# Shaping a minibinder against a DUF72 protein

Our target is a DUF72 domain-containing protein from Acidobacteriota: MQIKKTEQSAGGLYVGTSGWAYASWKPEFYPKAVPAKKFLEHYATRLNSCEVNYTFRALPSATQLENWLAAVGAPEFRFSFKAPQGITHFKRLKDCGEVLEAFLSSLEPVRQAGKIGCVLFQLPPNFKSDVERLRDFLSLPAMKRAGQIAFEFRNASWFCDEVYAVLQEYGVAVCIAESDDLETPESFTAPFSCYRLRMAGGYADAAVTAFAERFAALSKKREVYVYFKHEDEPTGPLAAEQMLIEARAL

We start from this 67-residue minibinder: SEEEKEALERRIQEVQAEKARAAARALAEAMGDMSEESIRLLAEESDYDYEDDEEVQELYHLLSALL

Folding the sequences together gives this model.
């Protein structure tokens, strides 16, 4: 017995939702007895990643992050973070070095715990492509400690070779988003992948199974982050859980 | 104008805070703990998803017209 395989059941596959704190997910995802203060703890027994929306409007405090880290405990778990609107929507990537530094520094507790997934820069729909602005932004000193970065483009002008070349130069992912309004062409500009699955009303079982097969295969070669849309009905977290279970069985 | 842009950014942040508090109240109500301290703590940690909020997105649309 010489060569042993890695003990990777789902490899680098991280699946979750945008946010976790939804009472409307009772009782299908959160049992009736689970109080709000235990939602993240319960969430982490079912899913291994979450995309934090809070950071879009405010920088997290160290105490807040410590509480989140304590809730997910020892299990393998990754937090991904939506970048602040001040960077993406107010400044549109320009003159934002100080805010970027503050934001990335605020995530240090999660980075030190080894639980950071990726940082998502979601650009607004009316922000047309600007390759030089993107390059200037990615060249900022703070970016050296940003770790895994993904951009979600909401204007089709960004889907071009010039943009992809810049992203590839910096090892930055295109977040592949699927929604009623826009489909991001699949592109592999980084050594990891980020998917946002946000069709209104959710996905049929067959689609979830197809995702599980696709992402199980992809995650053998790279880390893959997949986030379903939250919904008033718990279709998102249940689809995420089903996909993760199915992918792990392959 | 720059003044109009800054006023709209402030309005966006105000609306976002209102949404966070409303989400906290709904969560507190669903869990049977409507104390003001519980609501305040929940609002401080609110992870409300503004991406799907029509009011917030309309304000971003208006901001885009000023840029």
């Amino acid at each position: 017995m010489q060569i042993k395989k890695t003990e990777q059941s789902a490899g680098g596959l991280y699946v979750g939702t945008s946010g976790w704190a939804y009472a409307s997910w009772k009782p299908e995802f959160y049992p009736k007895a689970v109080p709000a203060k235990k939602f993240l703890e319960h969430y982490a027994t079912r899913l291994n990643s979450c995309e934090v929306n809070y950071t879009f409007r405010a920088l997290p405090s160290a105490t807040q992050l410590e509480n989140w880290l304590a809730a997910v405990g020892a299990p393998e778990f990754r937090f991904s973070f939506k970048a602040p609107q001040g960077i993406t929507h107010f400044k549109r990537l320009k003159d934002c070095g100080e805010v970027l530094e503050a934001f990335l520094s605020s995530l240090e507790p999660v980075r030190q715990a080894g639980k950071i997934g990726c940082v998502l820069f979601q650009l607004p729909p009316n922000f047309k492509s600007d390759v030089e602005r993107l390059r200037d932004f990615l060249s900022l000193p703070a970016m050296k400690r940003a770790g895994q970065i993904a951009f979600e483009f909401r204007n089709a002008s960004w889907f071009c070779d010039e943009v992809y070349a810049v992203l590839q130069e910096y090892g930055v992912a295109v977040c592949i988003a699927e929604s009623d309004d826009l489909e991001t062409p699949e592109s592999f500009t980084a050594p990891f992948s980020c998917y946002r699955l946000r069709m209104a009303g959710g996905y049929a079982d067959a689609a979830v199974t197809a995702f599980a097969e696709r992402f199980a295969a992809l995650s053998k070669k790279r880390e893959v982050y997949v986030y379903f849309k939250h919904e008033d009905e718990p279709t998102g977290p249940l689809a995420a859980e089903q996909m993760l279970i199915e992918a792990r069985a392959l | 104008s720059e003044e109009e842009k800054e006023a709209l950014e402030r309005r966006i942040q105000e609306v976002q805070a209102e949404k966070a508090r409303a989400a906290a109240r709904a969560l507190a109500e669903a869990m049977g703990d409507m104390s003001e301290e519980s609501i305040r703590l929940l609002a401080e940690e609110s992870d409300y998803d503004y991406e799907d909020d029509e009011e917030v997105q309309e304000l971003y649309h208006l901001l885009s017209a000023l840029l």

The site on the target combines aromatic side chains, including W20, Y22, Y54, W68, H89 and F90, with basic ones such as R57, R154, R198 and K229. The binder meets it with three helices and an acidic loop between the second and third.

All structures here are computed, and so is every verdict on whether binding rises, falls or holds steady. We compare each candidate with the baseline, the best design so far.

## R40S

We begin in the binder's second helix, where R40 has no steady contact with the target, and shorten it to serine. This candidate outperforms the starting design in silico by a wide margin and becomes the baseline.

S40 makes no steady contact either. Elsewhere, the binder's M31 picks up the target's A23 and F39, and its L41 reaches the target's K37, while a few other contacts lapse. Removing a long, positive side chain may help the binder settle against this basic surface.

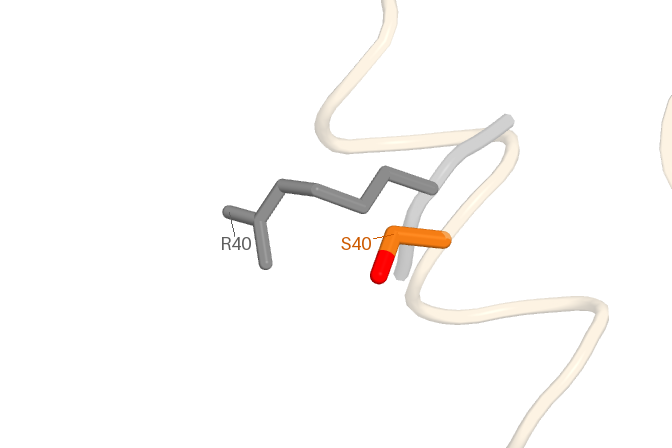
R40S, with the old binder overlaid on the new pose and no target residue near enough to draw; close-ups use gray for the old side chain, orange for the new and blue for the target. Throughout, dashed lines are the polar contacts of just the one model drawn; the text goes by what most predictions agree on, which may be fewer bonds.

## D47A

In the binder's loop, D47 rests against the target's S18 and N53, hydrogen-bonds to N53, and bonds through its backbone to Y22. With alanine here, the modelled interaction gets weaker.

A47 only leans on the target's Y22. The lost polar anchoring is the likely cost.

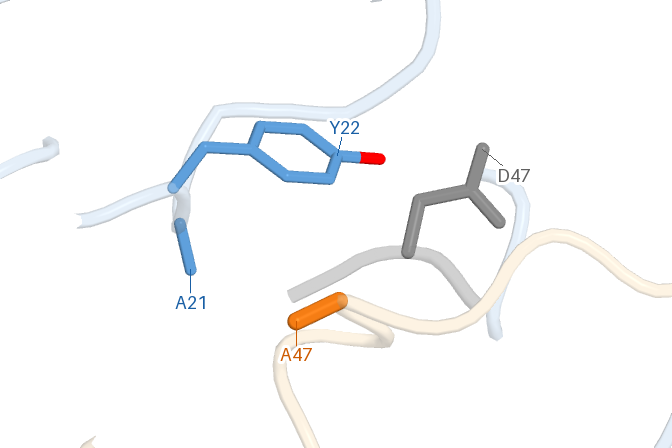
D47A beside the target's A21 and Y22, with the old binder overlaid on the new pose.

## S46L

Next door, the binder's S46 lies against the target's A21 and Y22. The leucine candidate comes out behind in the prediction.

L46 keeps only the A21 contact, and the binder's M31 and L41 lose the contacts they gained earlier. Perhaps the extra bulk nudges the binder out of position.

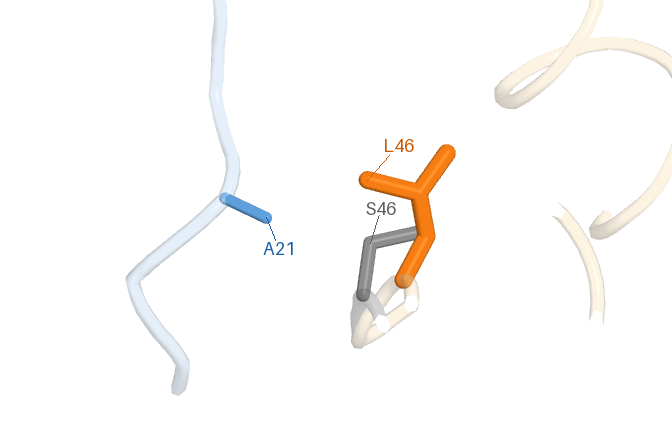
S46L near the target's A21, with the old binder superposed on the new pose.

## A20V

A20, in the binder's first helix, just grazes the target's R57. Changing it to valine gives a candidate that underperforms in silico.

Valine does press against R57, but the pose shifts, and the binder's M31 and L41 lose contacts. A closer local fit seems to come at the expense of the wider interface.

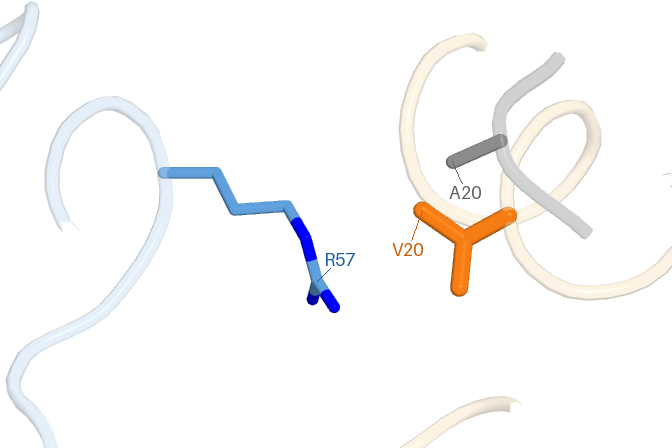
A20V next to the target's R57.

## E45N

The binder's E45, in the second helix, forms backbone-to-backbone hydrogen bonds with the target's W20 and A21. It also lies against W20 and W68 and hydrogen-bonds to both. Substituting asparagine leaves the prediction about level, so we keep the baseline.

N45 preserves the backbone pairing and the bond to the target's W68. Those features may matter more than the negative charge.

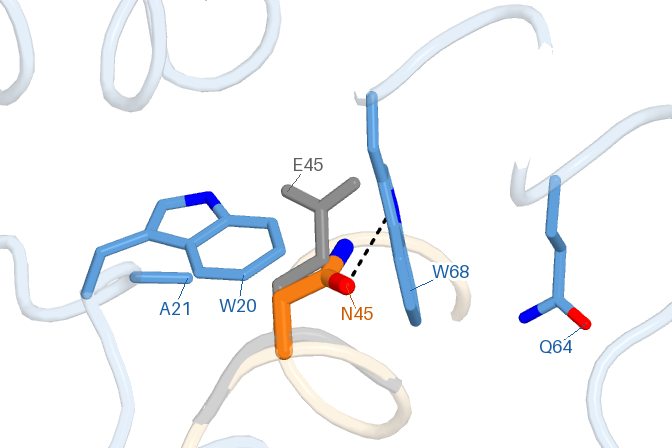
E45N among the target's W20, A21, Q64 and W68.

## E51M

Back in the binder's loop, E51 forms a salt bridge with the target's R154. We try methionine, and the modelled interaction gets much weaker.

M51 touches the target's P125 instead. Methionine has a similar reach but no charge, which probably leaves the arginine without a partner.

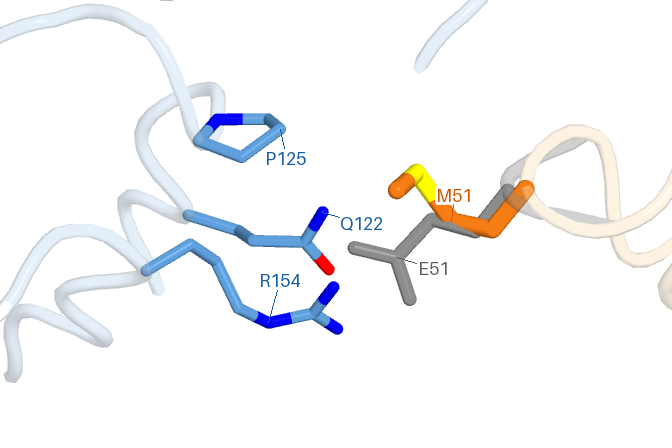
E51M with the target's Q122, P125 and R154.

## E9I

Early in the binder's first helix, E9 lies against the target's F90. An isoleucine here performs about the same in silico, and the baseline stands.

I9 also meets F90, while contacts elsewhere are reshuffled. Extra hydrophobicity apparently buys little at this spot.

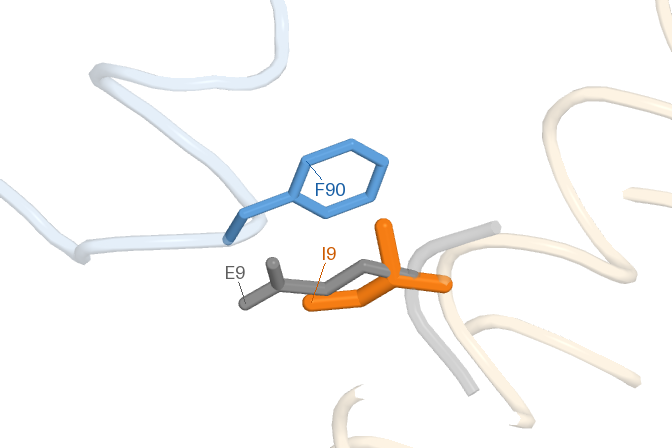
E9I alongside the target's F90.

## E45F

Now phenylalanine replaces the binder's E45, which bonds to the target's W20, A21 and W68. In the prediction, this candidate falls behind.

F45 rests on the target's Q64, with the old hydrogen bonds gone, and neighbouring binder residues lose contacts too. The ring seems unable to occupy the glutamate's place by the tryptophans.

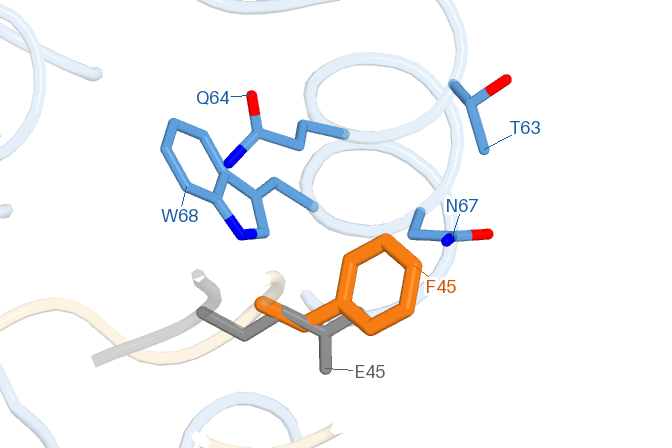
E45F with the target's T63, Q64, N67 and W68, the old binder overlaid on the new pose.

## D47E

This mutation lengthens the binder's D47, which sits by the target's S18, Y22 and N53, while preserving its charge. The candidate underperforms in silico.

E47 gains a salt bridge to the target's R198 and a hydrogen bond to H230, but gives up the S18 contact and the hydrogen bond to N53. That suggests placement counts here, beyond charge alone.

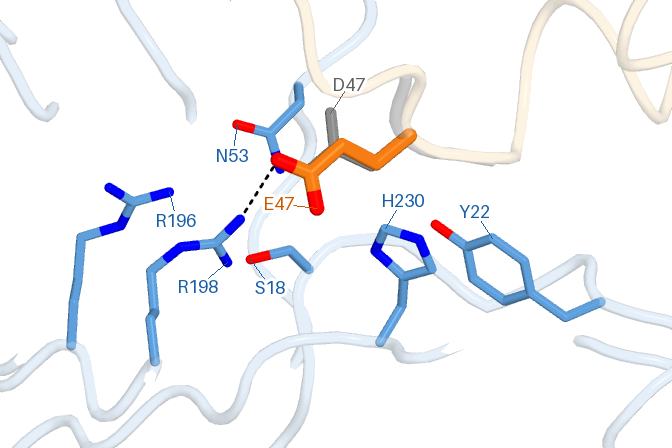
D47E amid the target's S18, Y22, N53, R196, R198 and H230.

## E45D

Here we shorten the binder's E45, partner to the target's W20, A21 and W68, to aspartate. The modelled interaction weakens.

D45 still touches W20 and bonds to W68, but the backbone pairing disappears. The similarly sized asparagine kept that pairing, so its loss is a likelier explanation than length alone.

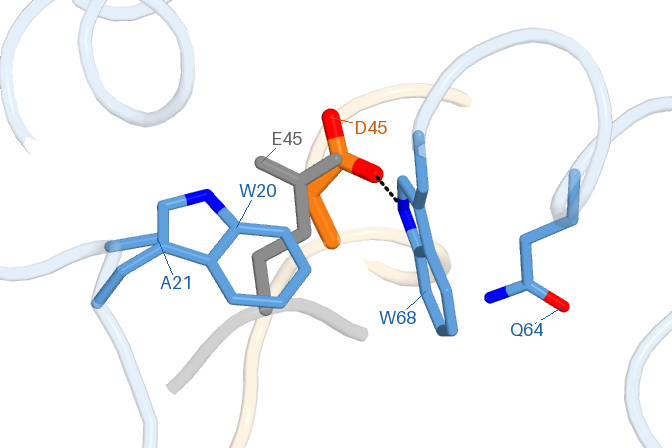
E45D near the target's W20, A21, Q64 and W68.

## I12E

I12, in the binder's first helix, sits against the target's F90. With glutamate in its place, the candidate comes out far behind in the prediction.

No reliable pose emerges, so we cannot read new contacts. Plausibly, a charge is poorly tolerated where a hydrophobic side chain covered the ring.

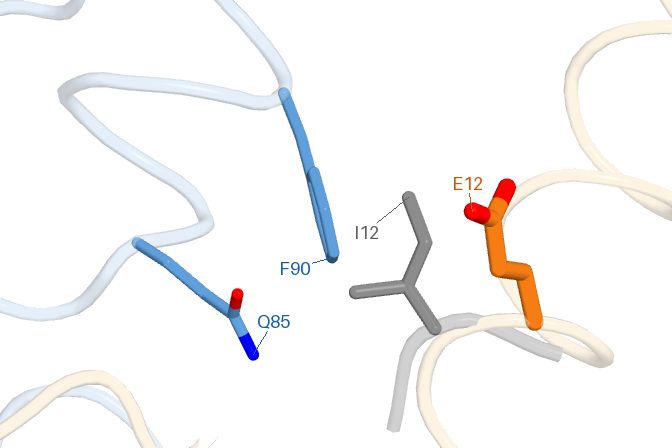
I12E, with the variant placed on the earlier design's pose, by the target's Q85 and F90.

## E9G

Glycine removes the side chain of the binder's E9, another neighbour of the target's F90. The modelled interaction is essentially unchanged, and we stay with the baseline.

G9 scarcely reaches the ring. Together with the isoleucine result, this suggests that position 9 contributes little.

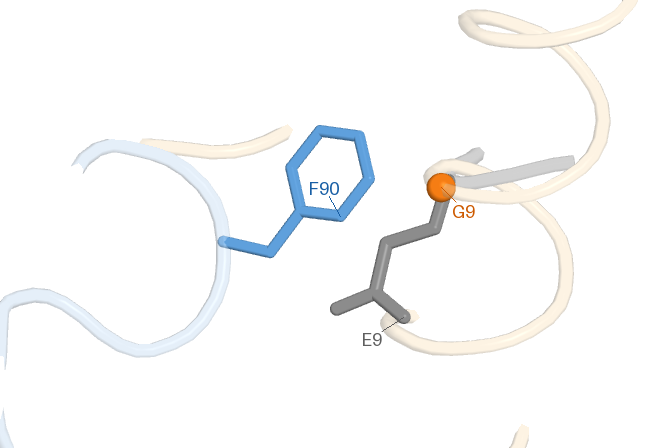
E9G beside the target's F90.

## D47F

We put phenylalanine in place of the binder's D47, by the target's S18, Y22 and N53. Against the baseline, it underperforms in silico.

F47 spreads across the target's G19, W20, V52, N53 and Y54, but the hydrogen bond to N53 goes, as does the backbone bond from the binder's E45 to the target's W20. Broader packing apparently cannot replace those bonds.

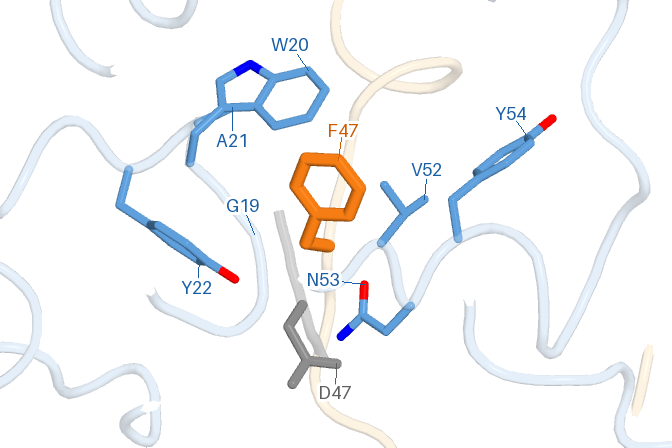
D47F surrounded by the target's G19, W20, A21, Y22, V52, N53 and Y54.

## Y60Q

On the binder's third helix, Y60 hydrogen-bonds to the target's Q85 and lies against H89. Glutamine gives a weaker modelled interaction.

Q60 merely brushes the target's F56, Q85 and H89. It can form hydrogen bonds, but probably lacks the reach and flat surface that tyrosine supplies.

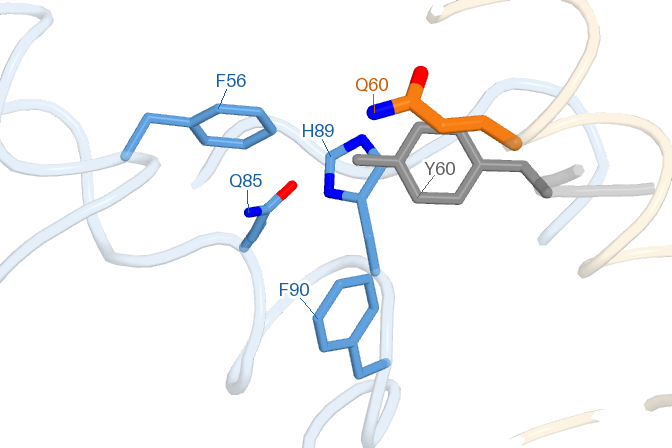
Y60Q facing the target's F56, Q85, H89 and F90.

## A43I

A43, in the binder's second helix, bonds through its backbone to the target's R57. The isoleucine candidate comes out ahead in the prediction, and our baseline now carries R40S and A43I.

I43 trades that bond for packing against the target's Y54, while the binder's Q16 regains contact with R57. A branched hydrocarbon against an aromatic ring is a plausible source of the gain.

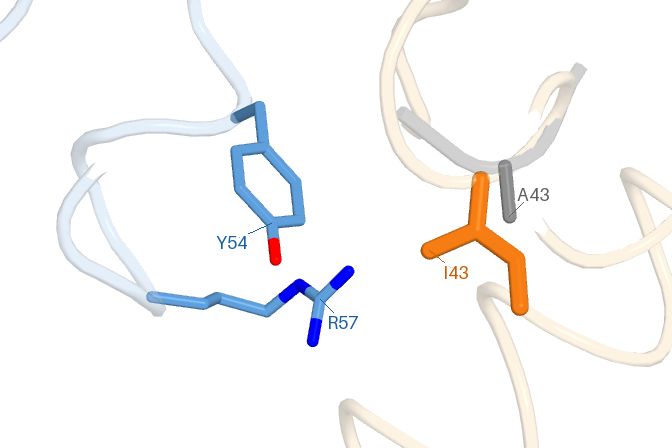
A43I with the target's Y54 and R57.

## D47W

The binder's D47 now touches the target's H230 as well as S18, Y22 and N53. We swap in tryptophan, and the modelled interaction becomes far weaker.

The candidate has no dependable pose. The large ring may simply not fit where the small aspartate sits.

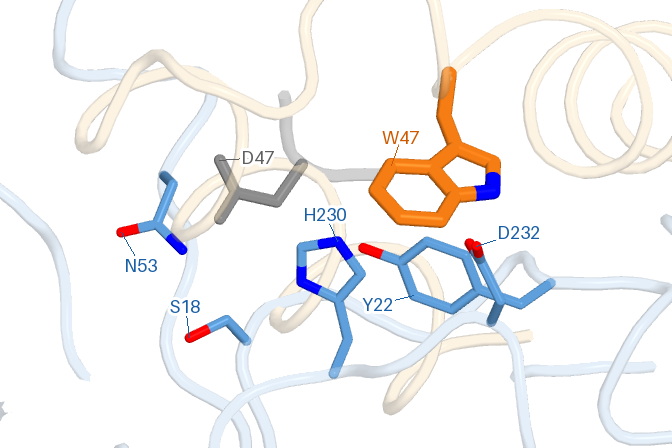
D47W, with the variant placed on the earlier design's pose, among the target's S18, Y22, N53, H230 and D232.

## L27Q

In the baseline, L27 on the binder's first helix rests against the target's Y22. Changed to glutamine, it outperforms the baseline in silico, so we carry this mutation forward too.

Q27 hydrogen-bonds to the backbone of the target's A21 and A23, and the binder's M31 gains contact with the target's P35. The amide likely satisfies backbone groups that leucine cannot.

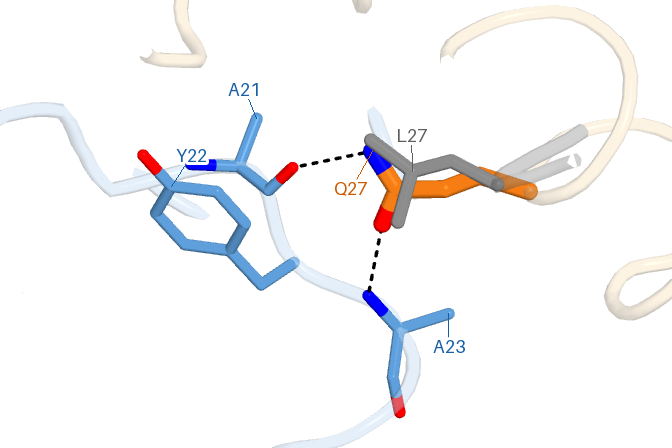
L27Q alongside the target's A21, Y22 and A23.

## E45R

Arginine reverses the charge of the binder's E45, still bonded to the target's W20, A21 and W68. This candidate comes out behind in the prediction.

R45 keeps the backbone pairing but loses the bond to W68, and the binder's I43 leaves the target's Y54. Taken with the other substitutions, this suggests that position 45 needs both the pairing and the W68 bond.

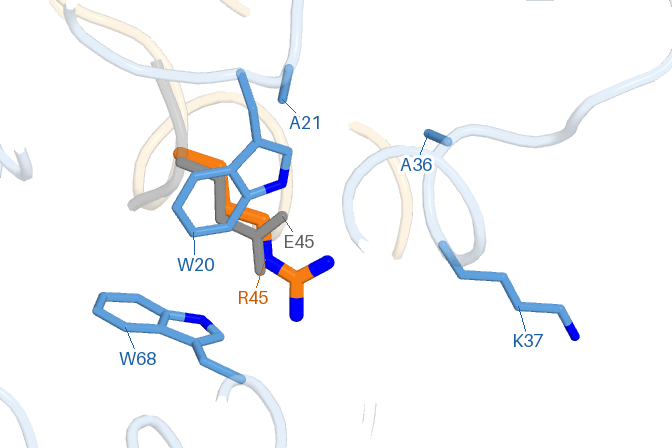
R45 replacing E45 near the target's W20, A21, A36, K37 and W68.

## What this target wants

The best design combines R40S, A43I and L27Q. It far outperforms the start in silico, with a confidently predicted interface. Here is its sequence: SEEEKEALERRIQEVQAEKARAAARAQAEAMGDMSEESISLLIEESDYDYEDDEEVQELYHLLSALL

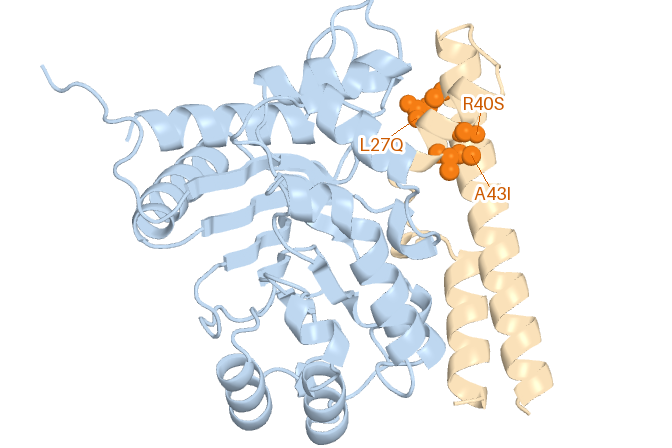
The whole final complex, with the target pale blue, the binder pale orange and the side chains changed from the start as orange spheres.

The predictions favor precisely placed polar groups at the centre of the binder's interface: aspartate at 47 by the target's N53, glutamate at 51 opposite R154, and glutamate or asparagine at 45, bonding to W68 while its backbone pairs with W20 and A21. Glutamine at 27 suits the target's nearby backbone.

Around that centre, they favor covering the target's rings, with the binder's I12 on F90, I43 on Y54 and Y60 on H89. Binder position 40 does better with serine than arginine, and position 9 is tolerant.

They argue against added bulk at binder positions 20, 46 and 47, a negative charge at 12, and losing the one at 51. Even a conservative exchange between aspartate and glutamate, at 45 or 47, is predicted to weaken binding.